Side-chain changes in an antibody Fv modelled against a FeoA family protein

Target, a FeoA family protein (possibly a single domain of it) from an unclassified Methanoculleus: MMGGVYPFAFLVAGTEATIADIRGGREMRVRLSGMGLCPEARVTIRSANQGSVIVAVGDARYALSRGIAAKILIRETQETV

Starting Fv: VH: QVQLQESGPGLVAPSQSLSITCTVSGFSLTSYAVNWVRQPPGKGLEWLGMILVGGSASYNSALKSRLSISKDNSKSQVFLKMNSLHTDDTARYYCARQTDVYIDYWGQGTTLTVSS VL: DIVLTQSPASLSASVGETVTITCRASGNIDDALAWYQQKQGKSPQLLVYYADILEDGVPSRFSGSGSGTQYSLKINSLQPEDFGSYYCQHGFDPPLTFGGGTKLEIK

This is the structural model for those sequences.
Amino acid sequence: MMGGVYPFAFLVAGTEATIADIRGGREMRVRLSGMGLCPEARVTIRSANQGSVIVAVGDARYALSRGIAAKILIRETQETV
Amino acid sequence: QVQLQESGPGLVAPSQSLSITCTVSGFSLTSYAVNWVRQPPGKGLEWLGMILVGGSASYNSALKSRLSISKDNSKSQVFLKMNSLHTDDTARYYCARQTDVYIDYWGQGTTLTVSS
Amino acid sequence: DIVLTQSPASLSASVGETVTITCRASGNIDDALAWYQQKQGKSPQLLVYYADILEDGVPSRFSGSGSGTQYSLKINSLQPEDFGSYYCQHGFDPPLTFGGGTKLEIK
């Protein structure tokens, strides 16, 4: 259990976050890692609707099911001056 | 030691607005999301909304037009505002700390009575 | 929105009996389910998270189970301190709704 994290599916459009962990089997982790969705990656939610979430990783954008987005645990990033 | 404590007006007339403050200690609002939950007398728990670390909030679909959740990180306070009160809003109001996909700590709650 | 249907709404049982409370979700919540106990006049307390993991300090006579849309809380050999209300809640995506509750009363 990691304090201060919650699923990516909780975020609203425009929110920036860092992936803390991914809840799922090896196959899902490998697929997401190939898309750049792995621990420590910086991600932004671009839009959300009833069935999917558009995530940005660097210059790439991917459509994720809300089920997959619910398994990606994030920590919201804080900027310091 | 993690604590959450709600503070509110107790008694409010119909059509007025509610403001409840949740003061937290033992953790930072820059690290944890917070939920608001209410419980009418003799009834079950109803999720009202939550505020995330970054300040975005989500709301109960049926109540969202009347709800506003905000926070002040420096004061360790989370605020619930509800407009256009009616007697059905009589309940005990809780704030509760979110971690992962569940709530790990609850405040003791504060009672709101909406009555003429 | 995901709706949690909890049953039964109330239940009478004797000390020493085993009871099961169910929580059915209107959509798949992938084990993002928690159970809370609320004793009379008190705040709720976490019992189970991720469907089947007991919170520290919760007696082993409590157990959670289920997956997908069907979840259960089982209490073996009821003790006097187990009477009260029980709620399920999902954490899949907002709104993070609760089940309607189960009031467990001593027979």

The site comprised the target's N-terminal stretch from M1 to V12, the loop residue R23, helical residues R66, G67, A70 and K71, and strand residues L73 and E76. The heavy chain lay mainly along the N-terminal stretch, the light chain faced R23 and the region from R66 to K71, and both met target F10.

All structures and binding outcomes described here came from computation, and none was measured. Residues are numbered sequentially along each chain, without an antibody numbering scheme. Each variant was compared with the template, the best design up to that point.

The first change was heavy-chain V53->H in CDR-H2. The valine rested against target Y6 and E76, and its backbone hydrogen-bonded to Y6. This variant was predicted to diminish binding sharply. Histidine hydrogen-bonded to both target residues and light-chain D30 gained a salt bridge to target K71, but heavy-chain A33 lost contact with Y6. The ring may have disturbed the fit around Y6 more than the new bonds could repay.

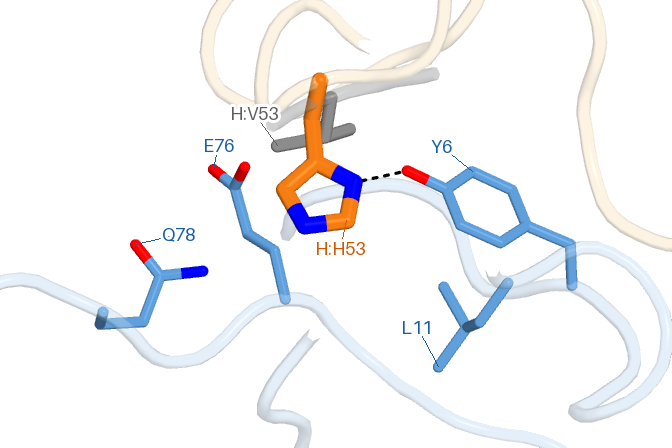
Heavy-chain V53->H near target Y6, L11, E76 and Q78, with the old side chain gray, the new one orange and target residues blue. In every panel, a dashed line is a polar contact in that particular model; the description keeps to bonds found in a majority of the models.

Heavy-chain Y102->S replaced a CDR-H3 tyrosine that lay against target M1. The variant outperformed the template in silico and took its place. Serine only grazed M1, but heavy-chain T99 now contacted that residue, light-chain Y49 hydrogen-bonded to its backbone, and heavy-chain D100 lay against target V5. Removing the ring probably gave the target's N-terminus room to settle.

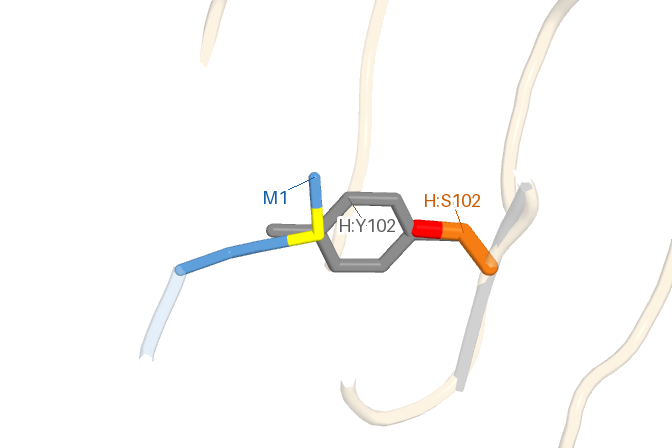
Heavy-chain Y102->S beside target M1.

In CDR-L3, light-chain G91->I added a side chain where glycine had only brushed target P7 and F10. A strong destabilization of the complex was predicted. Isoleucine made no firmer contact, and the heavy chain, despite new backbone hydrogen bonds, lost the contacts of its Y32, V53 and V101 with target G4, Y6 and P7, respectively. The added bulk apparently shifted the interface.

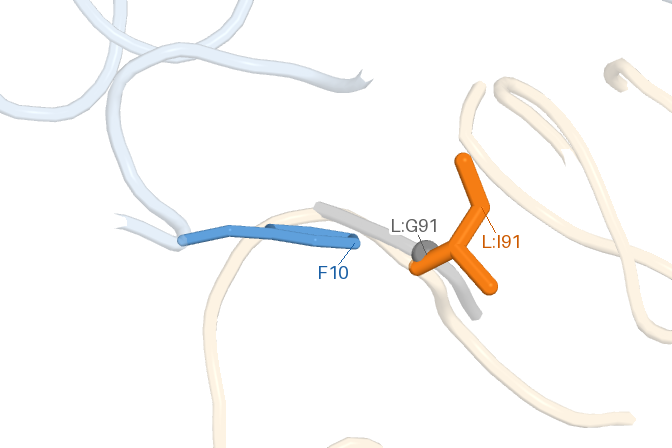
Light-chain G91->I near target F10.

Heavy-chain V53->R returned to the valine beside target Y6 and E76. It underperformed badly in silico. Arginine kept those contacts and the backbone hydrogen bond, but brought its positive charge close to target R75, and heavy-chain D100 lost its close fit against target V5. Repulsion may have contributed, although the histidine result suggested a broader preference for a compact, nonpolar residue.

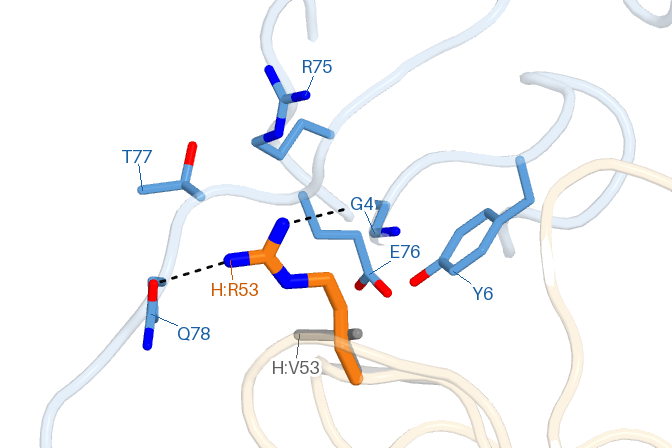
Heavy-chain V53->R with target G4, Y6, R75, E76, T77 and Q78.

Heavy-chain Y32->K exchanged the CDR-H1 ring that covered target G3 and G4. Predicted binding was greatly diminished. Of the two glycines, lysine reached only G3. The fit of heavy-chain D100 against target V5 and the hydrogen bond from light-chain Y49 to target M1 were also lost. Glycines expose flat backbone, which a ring probably covered better than a flexible, charged chain.

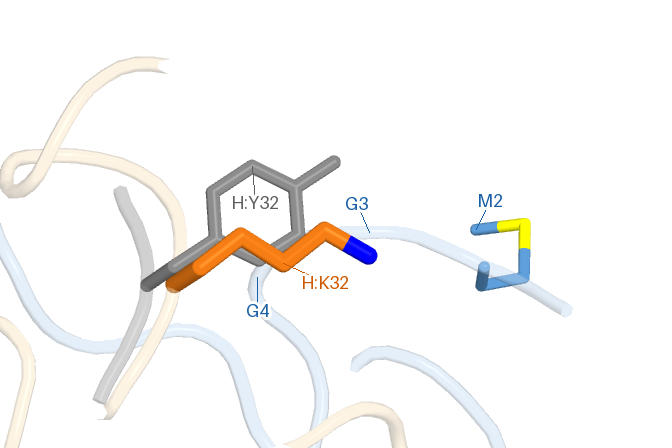
Heavy-chain Y32->K beside target M2, G3 and G4.

Heavy-chain L52->E altered a CDR-H2 leucine nestled among target Y6, F10 and L11. The change was predicted to destabilize the complex severely. No reliable bound arrangement emerged, so new contacts could not be assigned. Burying a carboxylate among these hydrophobic side chains would be expected to be costly.

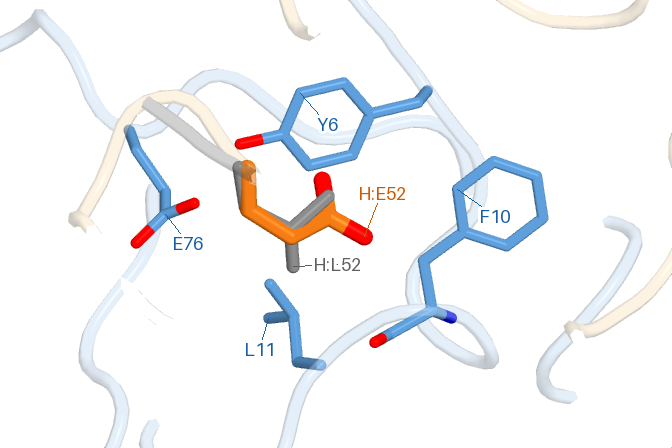
Heavy-chain L52->E laid onto the template's pose, with target Y6, F10, L11 and E76.

With heavy-chain Y32->N, the ring over target G3 and G4 gave way to a short amide. This variant underperformed in silico. Asparagine made only glancing contact with G4. Light-chain Y50 gained a hydrogen bond to target R23, while light-chain Y49 lost its bond to target M1. Reduced coverage of the glycines was again the likely cause.

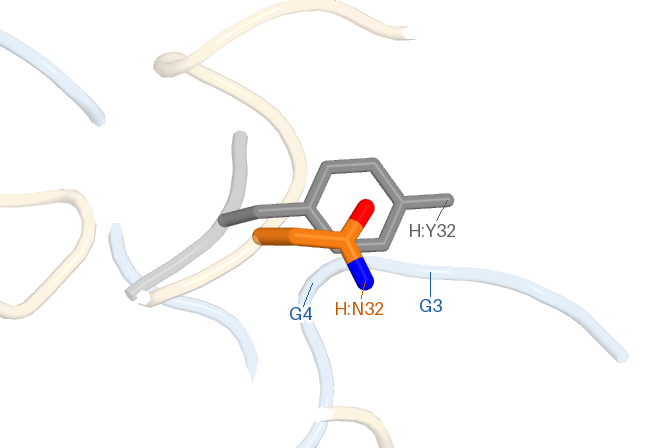
Heavy-chain Y32->N next to target G3 and G4.

Heavy-chain Q98->R lengthened and charged a CDR-H3 residue that had lain against target F10 in the starting model. It was predicted to diminish binding heavily, and the complex could not be modelled with confidence. The surroundings of F10, already occupied by both antibody chains, may have had no room for a large cation.

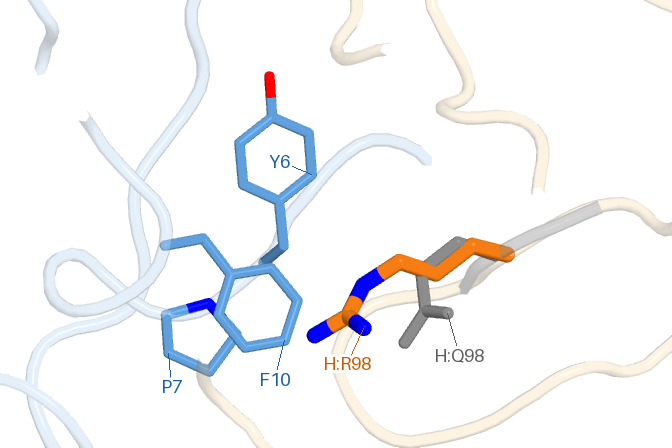
Heavy-chain Q98->R laid onto the template's pose, with target Y6, P7 and F10.

Light-chain F92->M replaced the CDR-L3 ring resting on target G67 and A70. The variant performed about as well as the template in silico and was not carried forward. Methionine kept the contact with A70 but not G67, and light-chain D93 gained one with target A9. This helical surface seemed to accept either hydrophobic side chain.

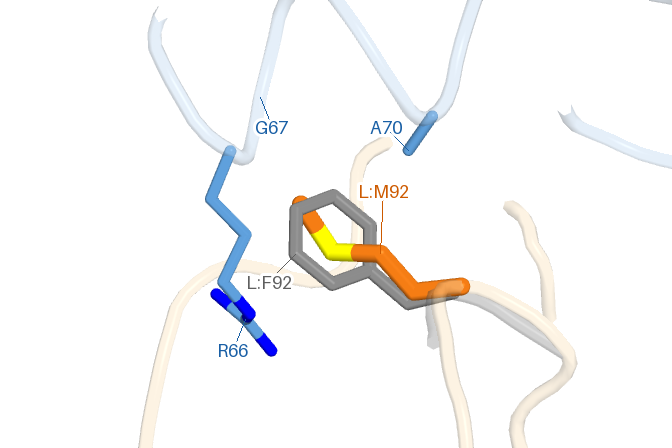
Light-chain F92->M with target R66, G67 and A70.

Heavy-chain T99->Q changed a CDR-H3 threonine that touched target M1. Predicted binding was essentially unchanged, and the template was kept. Glutamine hydrogen-bonded to the backbone of target M2 and G4, but the M1 contact and the light-chain Y49 bond to M1 disappeared. Gains and losses may have cancelled.

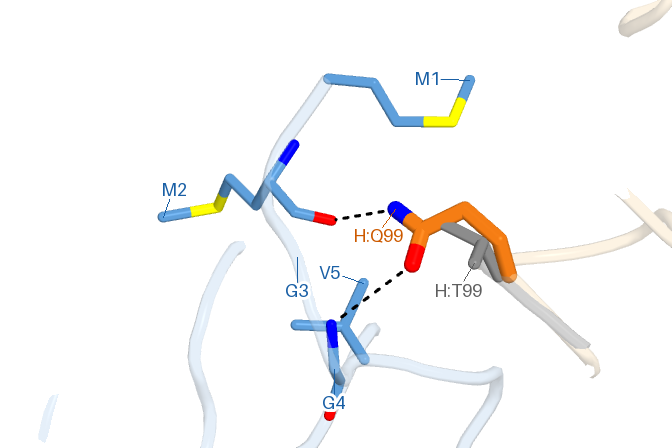
Heavy-chain T99->Q alongside target residues M1 to V5.

Heavy-chain L52->I substituted an isomer for the leucine among target Y6, F10 and L11. It underperformed by a wide margin in silico. Isoleucine retained Y6 and L11 and touched target E76, but no longer reached F10, and heavy-chain D100 lost its fit against target V5. Since size and hydrophobicity were preserved, the position of the branch appeared to matter.

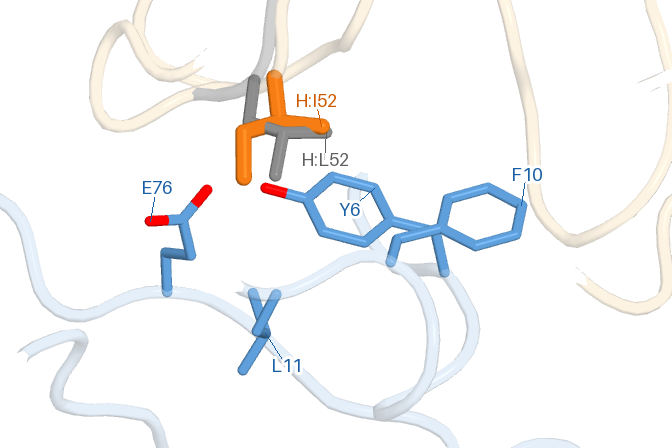
Heavy-chain L52->I among target Y6, F10, L11 and E76.

Heavy-chain Y32->T put a small, branched residue in place of the tyrosine over target G3 and G4. The complex was predicted to be markedly destabilized. Threonine made no consistent contact with the target. Like lysine and asparagine, it probably could not supply the broad face of the ring.

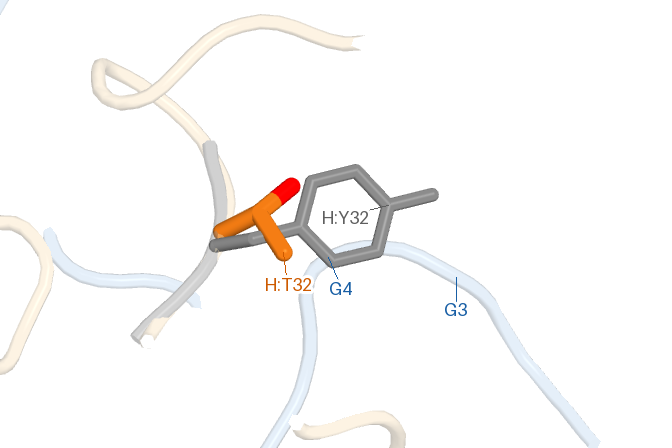
Heavy-chain Y32->T near target G3 and G4.

Heavy-chain V101->F enlarged the CDR-H3 residue touching target P7. A large loss of binding was predicted. Phenylalanine kept P7 and extended to target R23 and L73, but heavy-chain V53 lost its close fit against target Y6, and light-chain Y49 its bond to target M1. The ring may have nudged the target away from better contacts elsewhere.

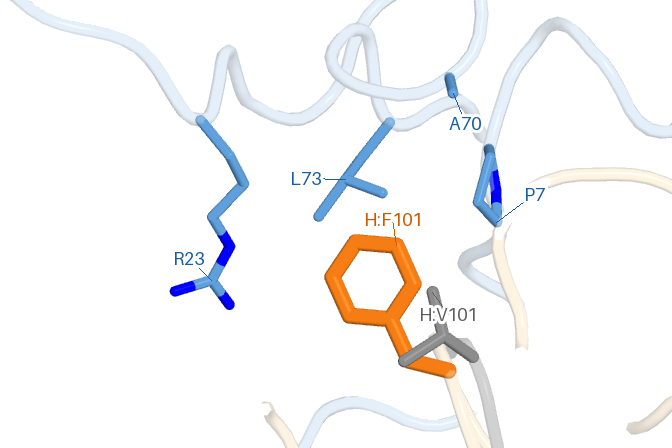
Heavy-chain V101->F with target P7, R23, A70 and L73.

Heavy-chain D100->M replaced a CDR-H3 aspartate that lay against target M1, V5 and L73 and shared a backbone-to-backbone hydrogen bond with V5. The change was predicted to boost binding, and the variant became the template. Methionine preserved all these interactions and also reached target M2. A flexible, nonpolar side chain presumably suited this hydrophobic patch better than a carboxylate.

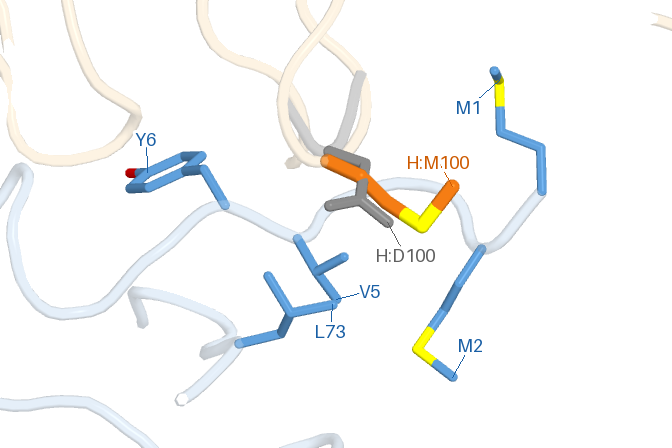
Heavy-chain D100->M with target M1, M2, V5, Y6 and L73.

Heavy-chain L52->F introduced a ring where leucine met target Y6, F10 and L11. The variant strongly underperformed the template in silico, and no dependable binding geometry was found. Together with the glutamate and isoleucine results, this suggested a hydrophobic recess closely matched to the shape of leucine.

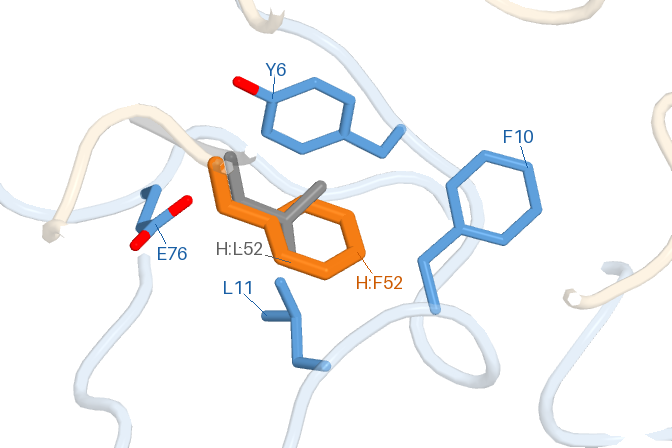
Heavy-chain L52->F laid onto the template's pose, with target Y6, F10, L11 and E76.

The best design carried heavy-chain D100->M/Y102->S. It outperformed the starting Fv in silico, and its interface was predicted with confidence.

Final Fv: VH: QVQLQESGPGLVAPSQSLSITCTVSGFSLTSYAVNWVRQPPGKGLEWLGMILVGGSASYNSALKSRLSISKDNSKSQVFLKMNSLHTDDTARYYCARQTMVSIDYWGQGTTLTVSS VL: DIVLTQSPASLSASVGETVTITCRASGNIDDALAWYQQKQGKSPQLLVYYADILEDGVPSRFSGSGSGTQYSLKINSLQPEDFGSYYCQHGFDPPLTFGGGTKLEIK

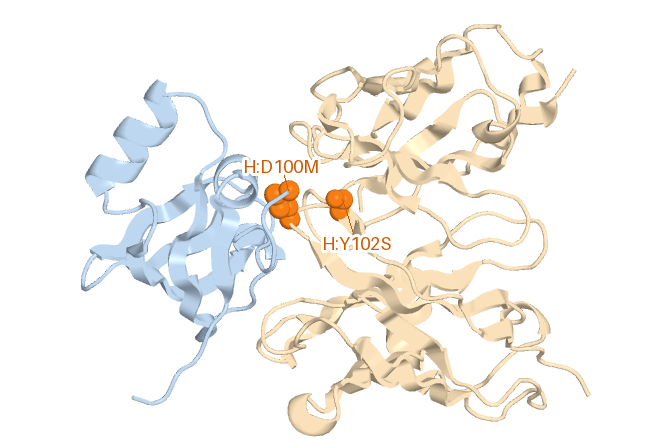
The final complex, with the target pale blue, the Fv pale orange and the side chains changed by heavy-chain D100->M/Y102->S as orange spheres.

Overall, the predictions favored a close, largely nonpolar fit along the target's N-terminal stretch. On the heavy chain, this meant tyrosine at 32 over target G3 and G4, leucine at 52 among target Y6, F10 and L11, and compact valines at 53 and 101. It also meant methionine at 100 against target M1, M2, V5 and L73, with a small residue at 102 to leave room for M1. Heavy-chain 99 accepted threonine or glutamine, and light-chain 92 phenylalanine or methionine. The salt bridge from light-chain D93 to target R66 persisted but was not tested.

The predictions disfavored new charge at heavy-chain 32, 52, 53 and 98, and added bulk at heavy-chain 52, 53 and 101 or light-chain G91. Extra hydrogen bonds did not make up for a disturbed fit around target Y6, P7 and F10.